The target is a YopX family protein from Paenibacillus: MGREYKFRVWDILGKRMLQWGDIFDLPAWEIFPGTPEQRAFNVMQYTGLDDVEETEIYDGHLCTDDGVSVLQVLWLDSHHQWGVKVISGSGTLSIGLEFPLWHWDNCKQNGYRQLKIIGDVYTNPELLEV

The starting design is a 69-residue minibinder: SKEEWREQLEILKPMVRRAARDGNADKERIRDLVNYQIDYARSSPDFDDEDRRQVEELEAELEELMRQN

Structure prediction before any mutation:
Amino acid sequence: MGREYKFRVWDILGKRMLQWGDIFDLPAWEIFPGTPEQRAFNVMQYTGLDDVEETEIYDGHLCTDDGVSVLQVLWLDSHHQWGVKVISGSGTLSIGLEFPLWHWDNCKQNGYRQLKIIGDVYTNPELLEV
Amino acid sequence: SKEEWREQLEILKPMVRRAARDGNADKERIRDLVNYQIDYARSSPDFDDEDRRQVEELEAELEELMRQN
């Protein structure tokens, strides 16, 4: 009942992120080009979850839960759900580990997932270098 | 059917061993991550006897971690 379908769009040529409200006026051919080589936009779906500051978490967001790690939000094909992949680890998180986005919300004994958005793969590619 | 969950288990093994060695790990978080991946592996249709041995080893190492002070 409370599920929302929202998208953000990365304008490849303009090098800017377009928010959900900004994309309604775009012609369909600019979003869905005839061939992959002509693609002008990358579309990123809202995950249905918000970060610790109540900012909506989208596909391709980069997050941290300890101020040190870099966690990339993505669709986990093998699990058919939204999750994160560890891009740059902290002391306890190994690079390459994947876990579901919802995991810590259901852990009643140990508190909350403490995700904070720190950027995204398009506007902050420098965060993927570490 | 893919190697992806096997790769996740291989990442978890040294993580658990490192946590046990270092003593200050968030054990409950590690348990939850390990159990998540084990449950997924066990539900896989291509889970075999070697996978069972690897999972049982990981479970034993997790139990040792959880017994630490």

The site includes the target's L93 to P100 stretch, where a loop runs into a strand, and the nearby helical residues S78, H79 and H103. The binder's first helix lies along target S94 to E98, while its second reaches D65, S78, H79, Q81, L93, E98 to P100 and H103. All complexes here are modelled, and the binding outcomes drawn from them are predictions, not measurements. Each mutant is built on the running best, initially the starting design, and compared with it.

## Mutant 1: Q8R and Y40I

The predicted verdict on Q8R with Y40I is detrimental. Binder Q8, in the first helix, hydrogen-bonds to the backbone of target G96 and E98. Binder Y40, in the second, bonds to the backbone of S78 and rests against H79. Arginine changes the reach and charge of one contact, and isoleucine cannot hydrogen-bond at the other. The mutant cannot be placed reliably, and either edit could be responsible.

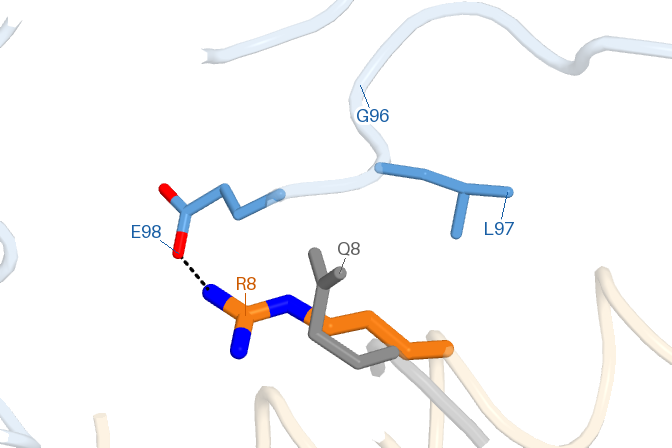
Q8R beside target G96, L97 and E98, with the old side chain gray, the new one orange and target residues blue. Here and below, any dashes link polar atoms that lie close in one sampled model; the description keeps to bonds found in a majority of the models.

## Mutant 2: E28S

Judged against the running best, the E28S mutant's predicted hold on the target is neither firmer nor looser. Binder E28, in the second helix, has no consistent contact to lose, which may explain the tolerance. The mutant's placement is uncertain, however, and the edit is not kept.

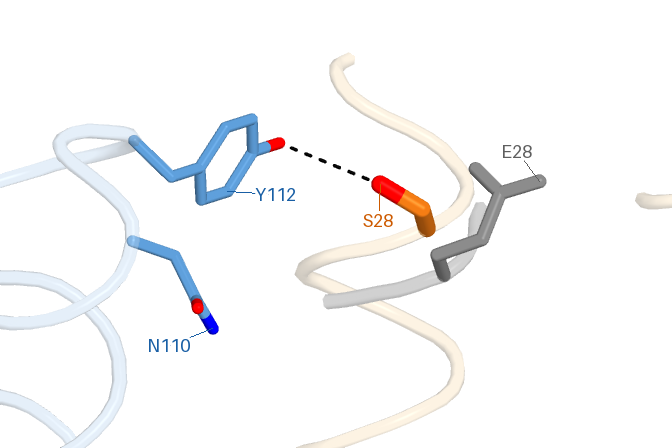
E28S with target N110 and Y112.

## Mutant 3: Y36R

Modelling Y36R suggests poorer binding to the target. Binder Y36, in the second helix, hydrogen-bonds to target H79 and Q81 and lies against H79 and P100. Arginine can donate hydrogen bonds, but it replaces a rigid aromatic ring with a flexible, charged chain. No dependable pose emerges, so the importance of the ring is an inference.

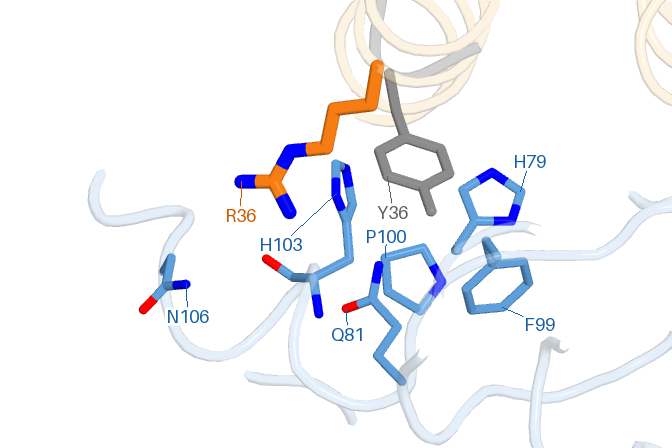
Y36R laid onto the earlier pose, with target H79, Q81, F99, P100 and H103.

## Mutant 4: D32N

In terms of predicted binding, D32N leaves the binder on par with the running best. Binder D32, in the second helix, sits against target H103, whereas asparagine only grazes H103 and Y112. The two side chains are similar in size, and the negative charge seems to matter little in this design. Aspartate stays.

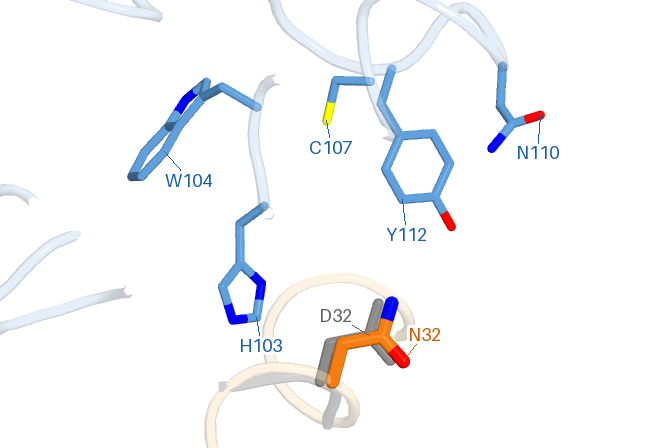
D32N with target H103, W104, C107 and Y112.

## Mutant 5: R29Q

With R29Q, affinity for the target is expected to increase greatly. Binder R29, in the second helix, forms a salt bridge with target D65 and touches L93. Glutamine gives up both, instead hydrogen-bonding to H103 and resting on Y112. Elsewhere, binder M15 gains contact with target L93 and S94, and binder E4 bonds to S78.

The shorter, neutral side chain may let both helices settle more favorably. An exposed salt bridge can be worth little, since its charges are already well solvated by water. This mutant becomes the running best.

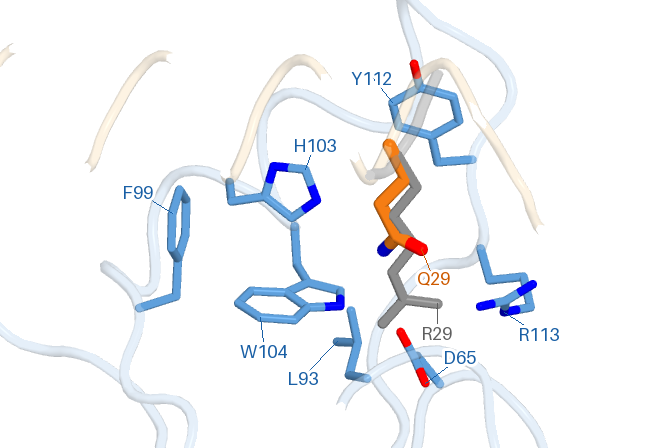
R29Q with target D65, L93, H103 and Y112.

## Mutant 6: L12M

The L12M mutant is predicted to bind more strongly. In the first helix, binder L12 touches only target L97, while methionine reaches both L97 and F99. Its longer, unbranched side chain plausibly fits this hydrophobic patch better. Binder M15 also picks up L97, although binder Y36 loses touch with F99. L12M joins R29Q in the running best.

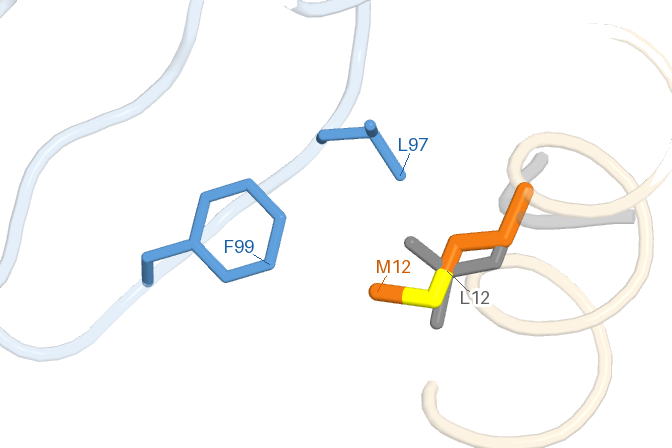
L12M with target L97 and F99.

## Mutant 7: D32F and Y36V

The computed verdict on D32F with Y36V is strongly detrimental. In the running best, binder D32 now hydrogen-bonds to target Y112; phenylalanine lies against Y112 and C107 without that bond. Valine at 36 touches only H103, giving up the tyrosine's bonds to H79 and Q81 and its packing with H79, P100 and W102.

The binder shifts, and its E4, R18 and Y40 all lose hydrogen bonds, though its Q29 gains one to target R113. Losing the tyrosine is a plausible cause, given Y36R, but the two edits are not separated.

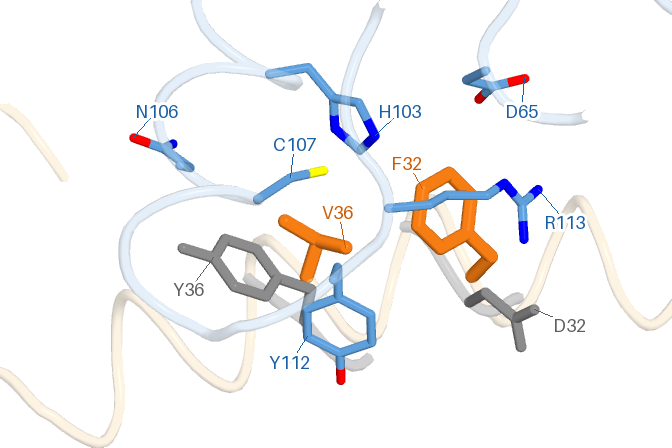
Y36V and D32F, with the old binder laid onto the new pose, beside target H103, N106, C107 and Y112.

## Mutant 8: P14E and M15S

Against the running best, the predicted hold of the mutant carrying P14E and M15S is far looser. Both positions are in the first helix. Binder P14 makes no lasting contact, while M15 covers target L93, S94 and L97. Serine reduces that hydrophobic surface, and glutamate adds charge and may alter the helix's shape by replacing proline. With two edits and no reliable pose, the cause remains open.

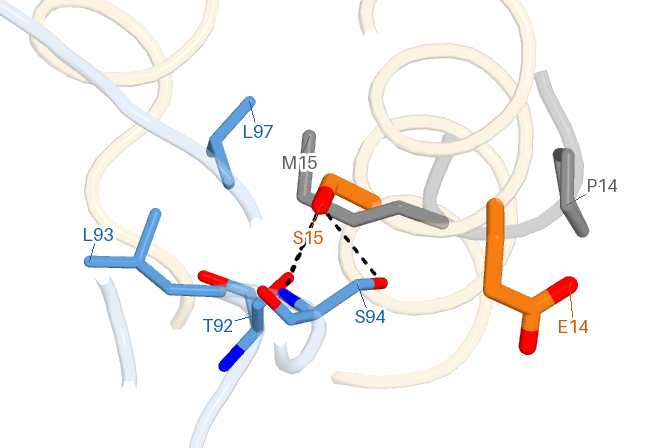
M15S and P14E with target T92, L93, S94 and L97.

## Mutant 9: M12K

Modelling M12K suggests much poorer binding. Lysine is about as long as the binder's methionine, but it would bring a charge to target L97 and F99, neither of which can compensate for lost water. The model finds no convincing placement. Together with L12M, this suggests that position 12 needs nonpolar character as well as reach.

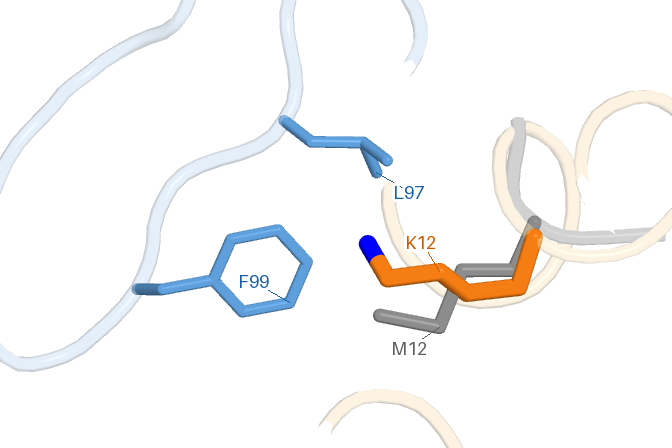
M12K laid onto the earlier pose, with target L97 and F99.

## Mutant 10: Q8Y and I11M

In terms of predicted binding, Q8Y with I11M makes the binder far inferior to the running best. Binder Q8 bonds to the backbone of target G96 and E98, and I11, one helical turn away, lies on G96 and L97. Tyrosine cannot reproduce the amide's paired donor and acceptor, which may be the problem. Methionine's effect is not isolated, however, and the pose is unresolved.

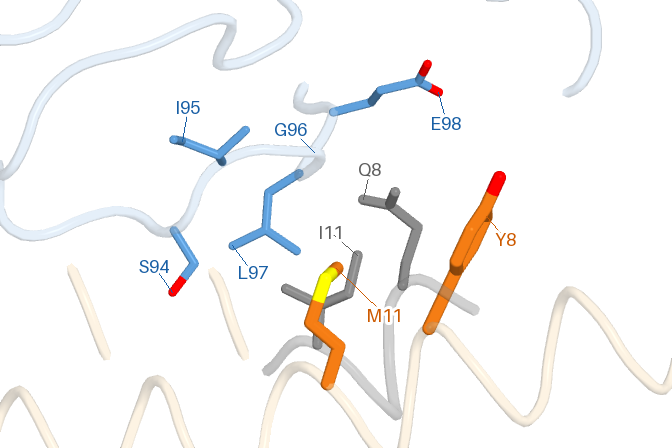
Q8Y and I11M laid onto the earlier pose, with target S94, G96, L97 and E98.

## Mutant 11: Y40F

With Y40F, affinity for the target is expected to decrease. The edit removes only the hydroxyl of binder Y40. The ring still lies against target H79 and also touches S78, but the hydrogen bond to the S78 backbone disappears. Binder L33 also loses contact with target L93. The missing bond is the simplest explanation: a ring alone seems insufficient here.

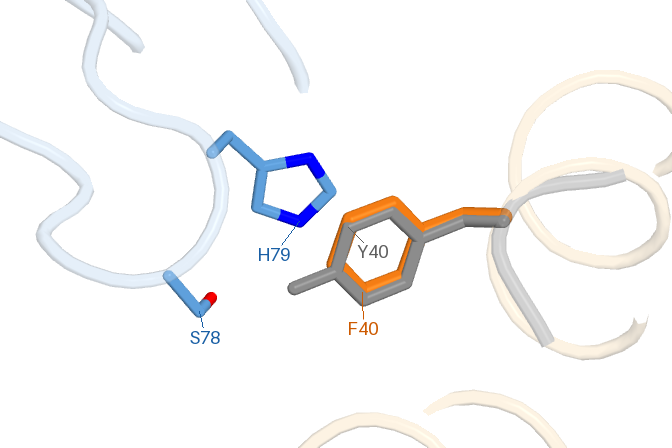
Y40F with target S78 and H79.

## Mutant 12: E4P and L33F

The mutant with E4P and L33F is predicted to bind much less strongly. Proline removes binder E4's hydrogen bond to target S78 and may disturb the first helix. In the second helix, binder L33 fits among target L93, F99 and H103, where phenylalanine may be too bulky. No trustworthy pose is available to distinguish these explanations.

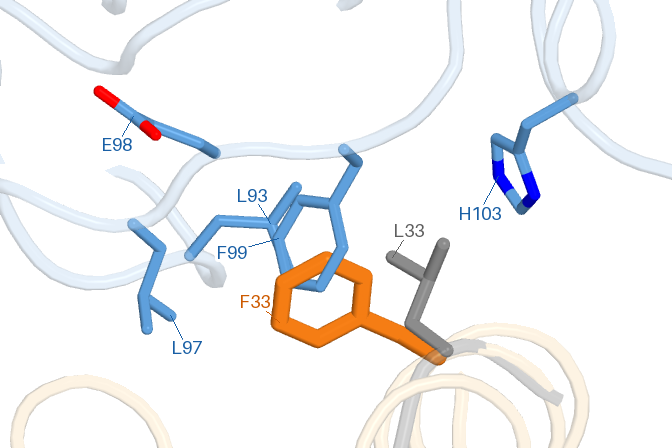
L33F laid onto the earlier pose, with target L93, L97, F99 and H103.

## Mutant 13: I11L

The predicted verdict on I11L is inconsequential. Leucine preserves the binder's packing on target G96 and L97, and a backbone hydrogen bond to S94 appears. Binder M15 gains target T92, while binder L33 loses L93. The two isomers seem to serve equally well in this setting, and the running best is unchanged.

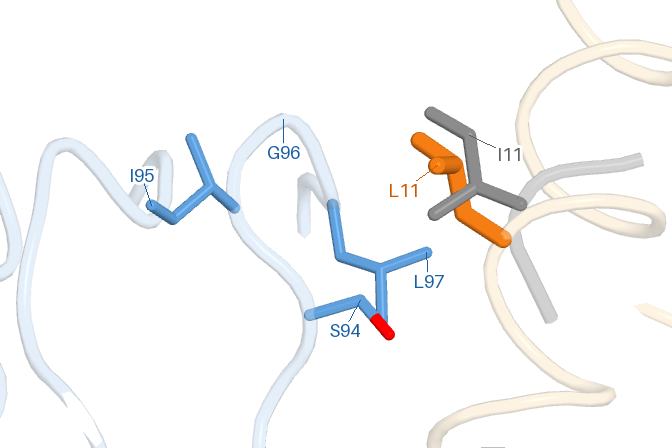
I11L with target S94, I95, G96 and L97.

## Mutant 14: M15D and D32Q

Against the running best, M15D with D32Q gives a far looser predicted hold. Binder D15 hydrogen-bonds to the side chain and backbone of target S94 but loses methionine's contact with L97. Binder Q32 bonds to H103 in place of Y112, and binder I11 leaves G96. The new bonds may not repay the cost of placing a charge beside target L93, although the edit at 32 could also be responsible.

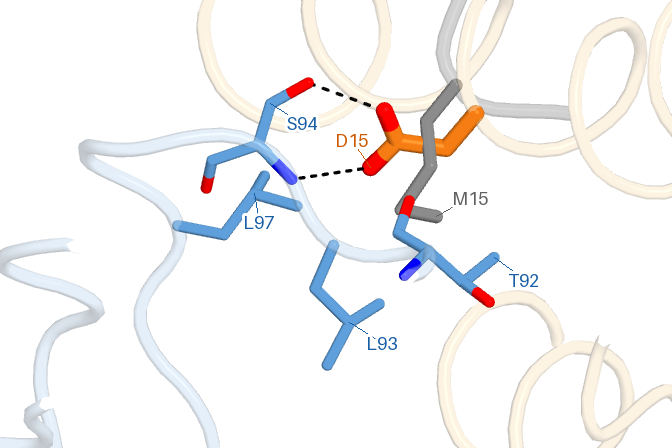
M15D with target T92, L93, S94 and L97.

## Mutant 15: L33S

Modelling L33S suggests much poorer binding. Binder L33 fills the space among target L93, F99 and H103, and a small, polar serine would leave much of it empty. The mutant has no well-defined pose, but this single edit points to leucine's hydrophobic bulk as a major support of the interface.

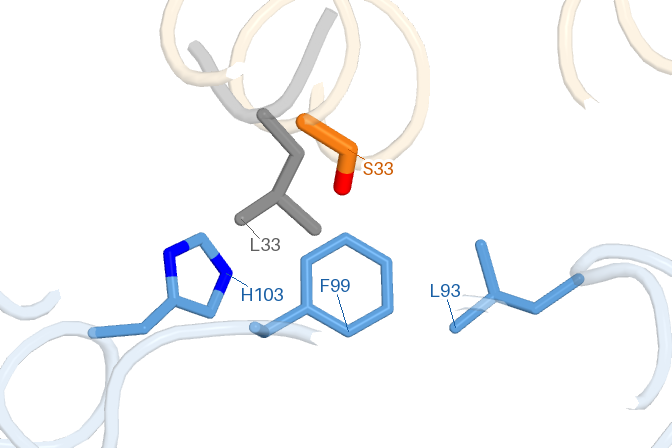
L33S with target L93, F99 and H103.

## Mutant 16: R18N and D32P

In terms of predicted binding, R18N with D32P leaves the binder far inferior to the running best. From the first helix, binder R18 hydrogen-bonds to target S94 and the backbone of T92; the shorter asparagine makes no persistent contact. Proline at 32 touches H103, loses the bond to Y112 and may strain the second helix. Binder Q29 gains contact with R113, but both edits remove hydrogen bonds and either could explain the decline.

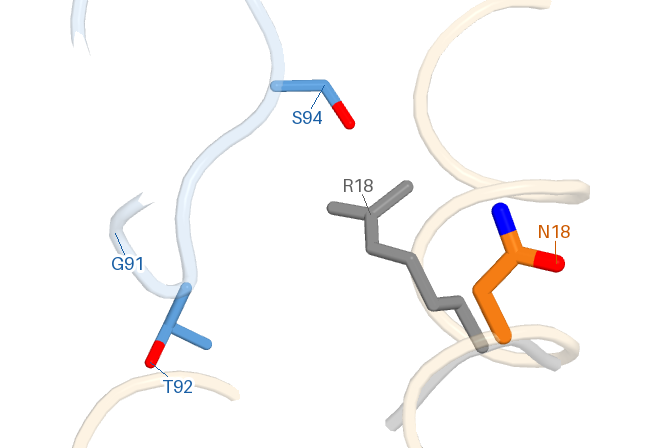
R18N with target G91, T92 and S94.

## Mutant 17: M15I

With M15I, affinity for the target is expected to fall sharply. Binder M15 lies against target L93, S94 and L97. Isoleucine is also hydrophobic, but it branches close to the backbone and may crowd the target loop. The model cannot position this mutant with confidence, so crowding is conjecture; hydrophobicity alone seems not to be enough.

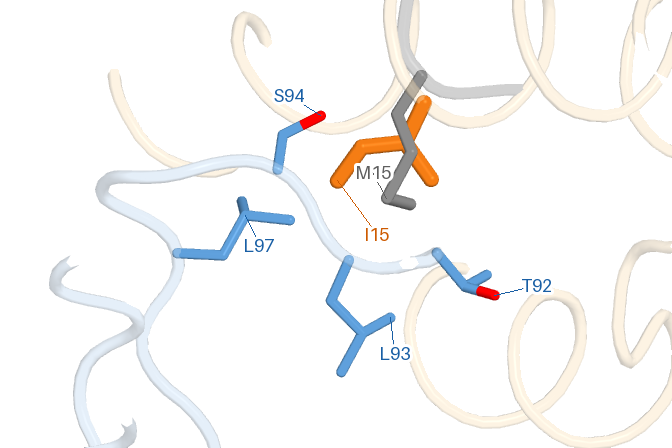
M15I laid onto the earlier pose, with target T92, L93, S94 and L97.

## Mutant 18: I11L and M15S

The mutant with I11L and M15S is predicted to bind more strongly. Binder L11 rests on target S94, G96 and L97 and makes a backbone hydrogen bond to S94. Binder S15 gives up L97 but retains L93, bonding to S94 and to the backbone of T92 and S94. Binder R18 adds a bond to the G91 backbone and contact with T92, and binder N24 bonds through its backbone to R113. Binder E4 loses its bond to S78.

A small, neutral hydroxyl may let the target loop approach closely. Since I11L alone changes little, serine appears to help alongside leucine. Yet M15S fares badly with P14E and is never tested alone, so its benefit may depend on its neighbours. Both edits are kept.

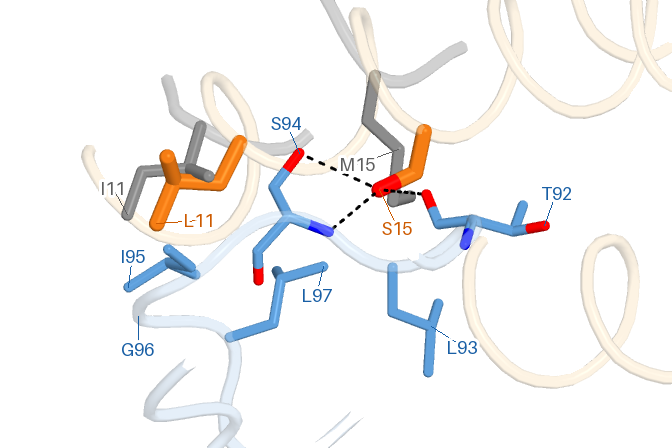
M15S and I11L with target T92, L93, S94, G96 and L97.

## What the target favors

The best design overall carries I11L, L12M, M15S and R29Q: SKEEWREQLELMKPSVRRAARDGNADKEQIRDLVNYQIDYARSSPDFDDEDRRQVEELEAELEELMRQN

It is predicted to bind far better than the starting design, and its interface is modelled with confidence.

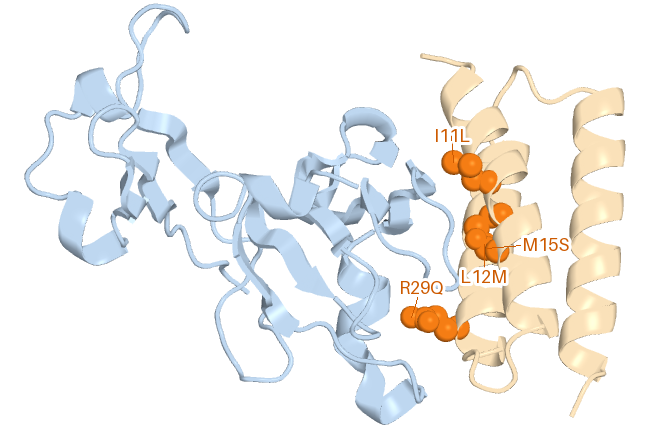
The whole final complex, with the target pale blue, the binder pale orange and side chains that differ from the start as orange spheres.

The predictions favor a hydrophobic centre, with methionine at binder position 12 against target L97 and F99, leucine at 33 among L93, F99 and H103, and leucine or isoleucine at 11 over G96 and L97. Around it, they favor neutral glutamine at 29 near target Y112, tyrosine at 36 against H79 and P100, and tyrosine at 40 with its hydroxyl reaching the S78 backbone. The target's exposed backbone from G91 to E98 takes hydrogen bonds from binder Q8, R18, Q37 and, when paired with L11, S15. Of these, Q8 and R18 are changed only alongside other edits, and Q37 is untested.

The predictions argue against charge at 12, a small polar residue at 33, arginine at 29 or 36, isoleucine at 15 and loss of the hydroxyl at 40. Aspartate at 15 and proline within the helices are also suspect, though their effects are not isolated.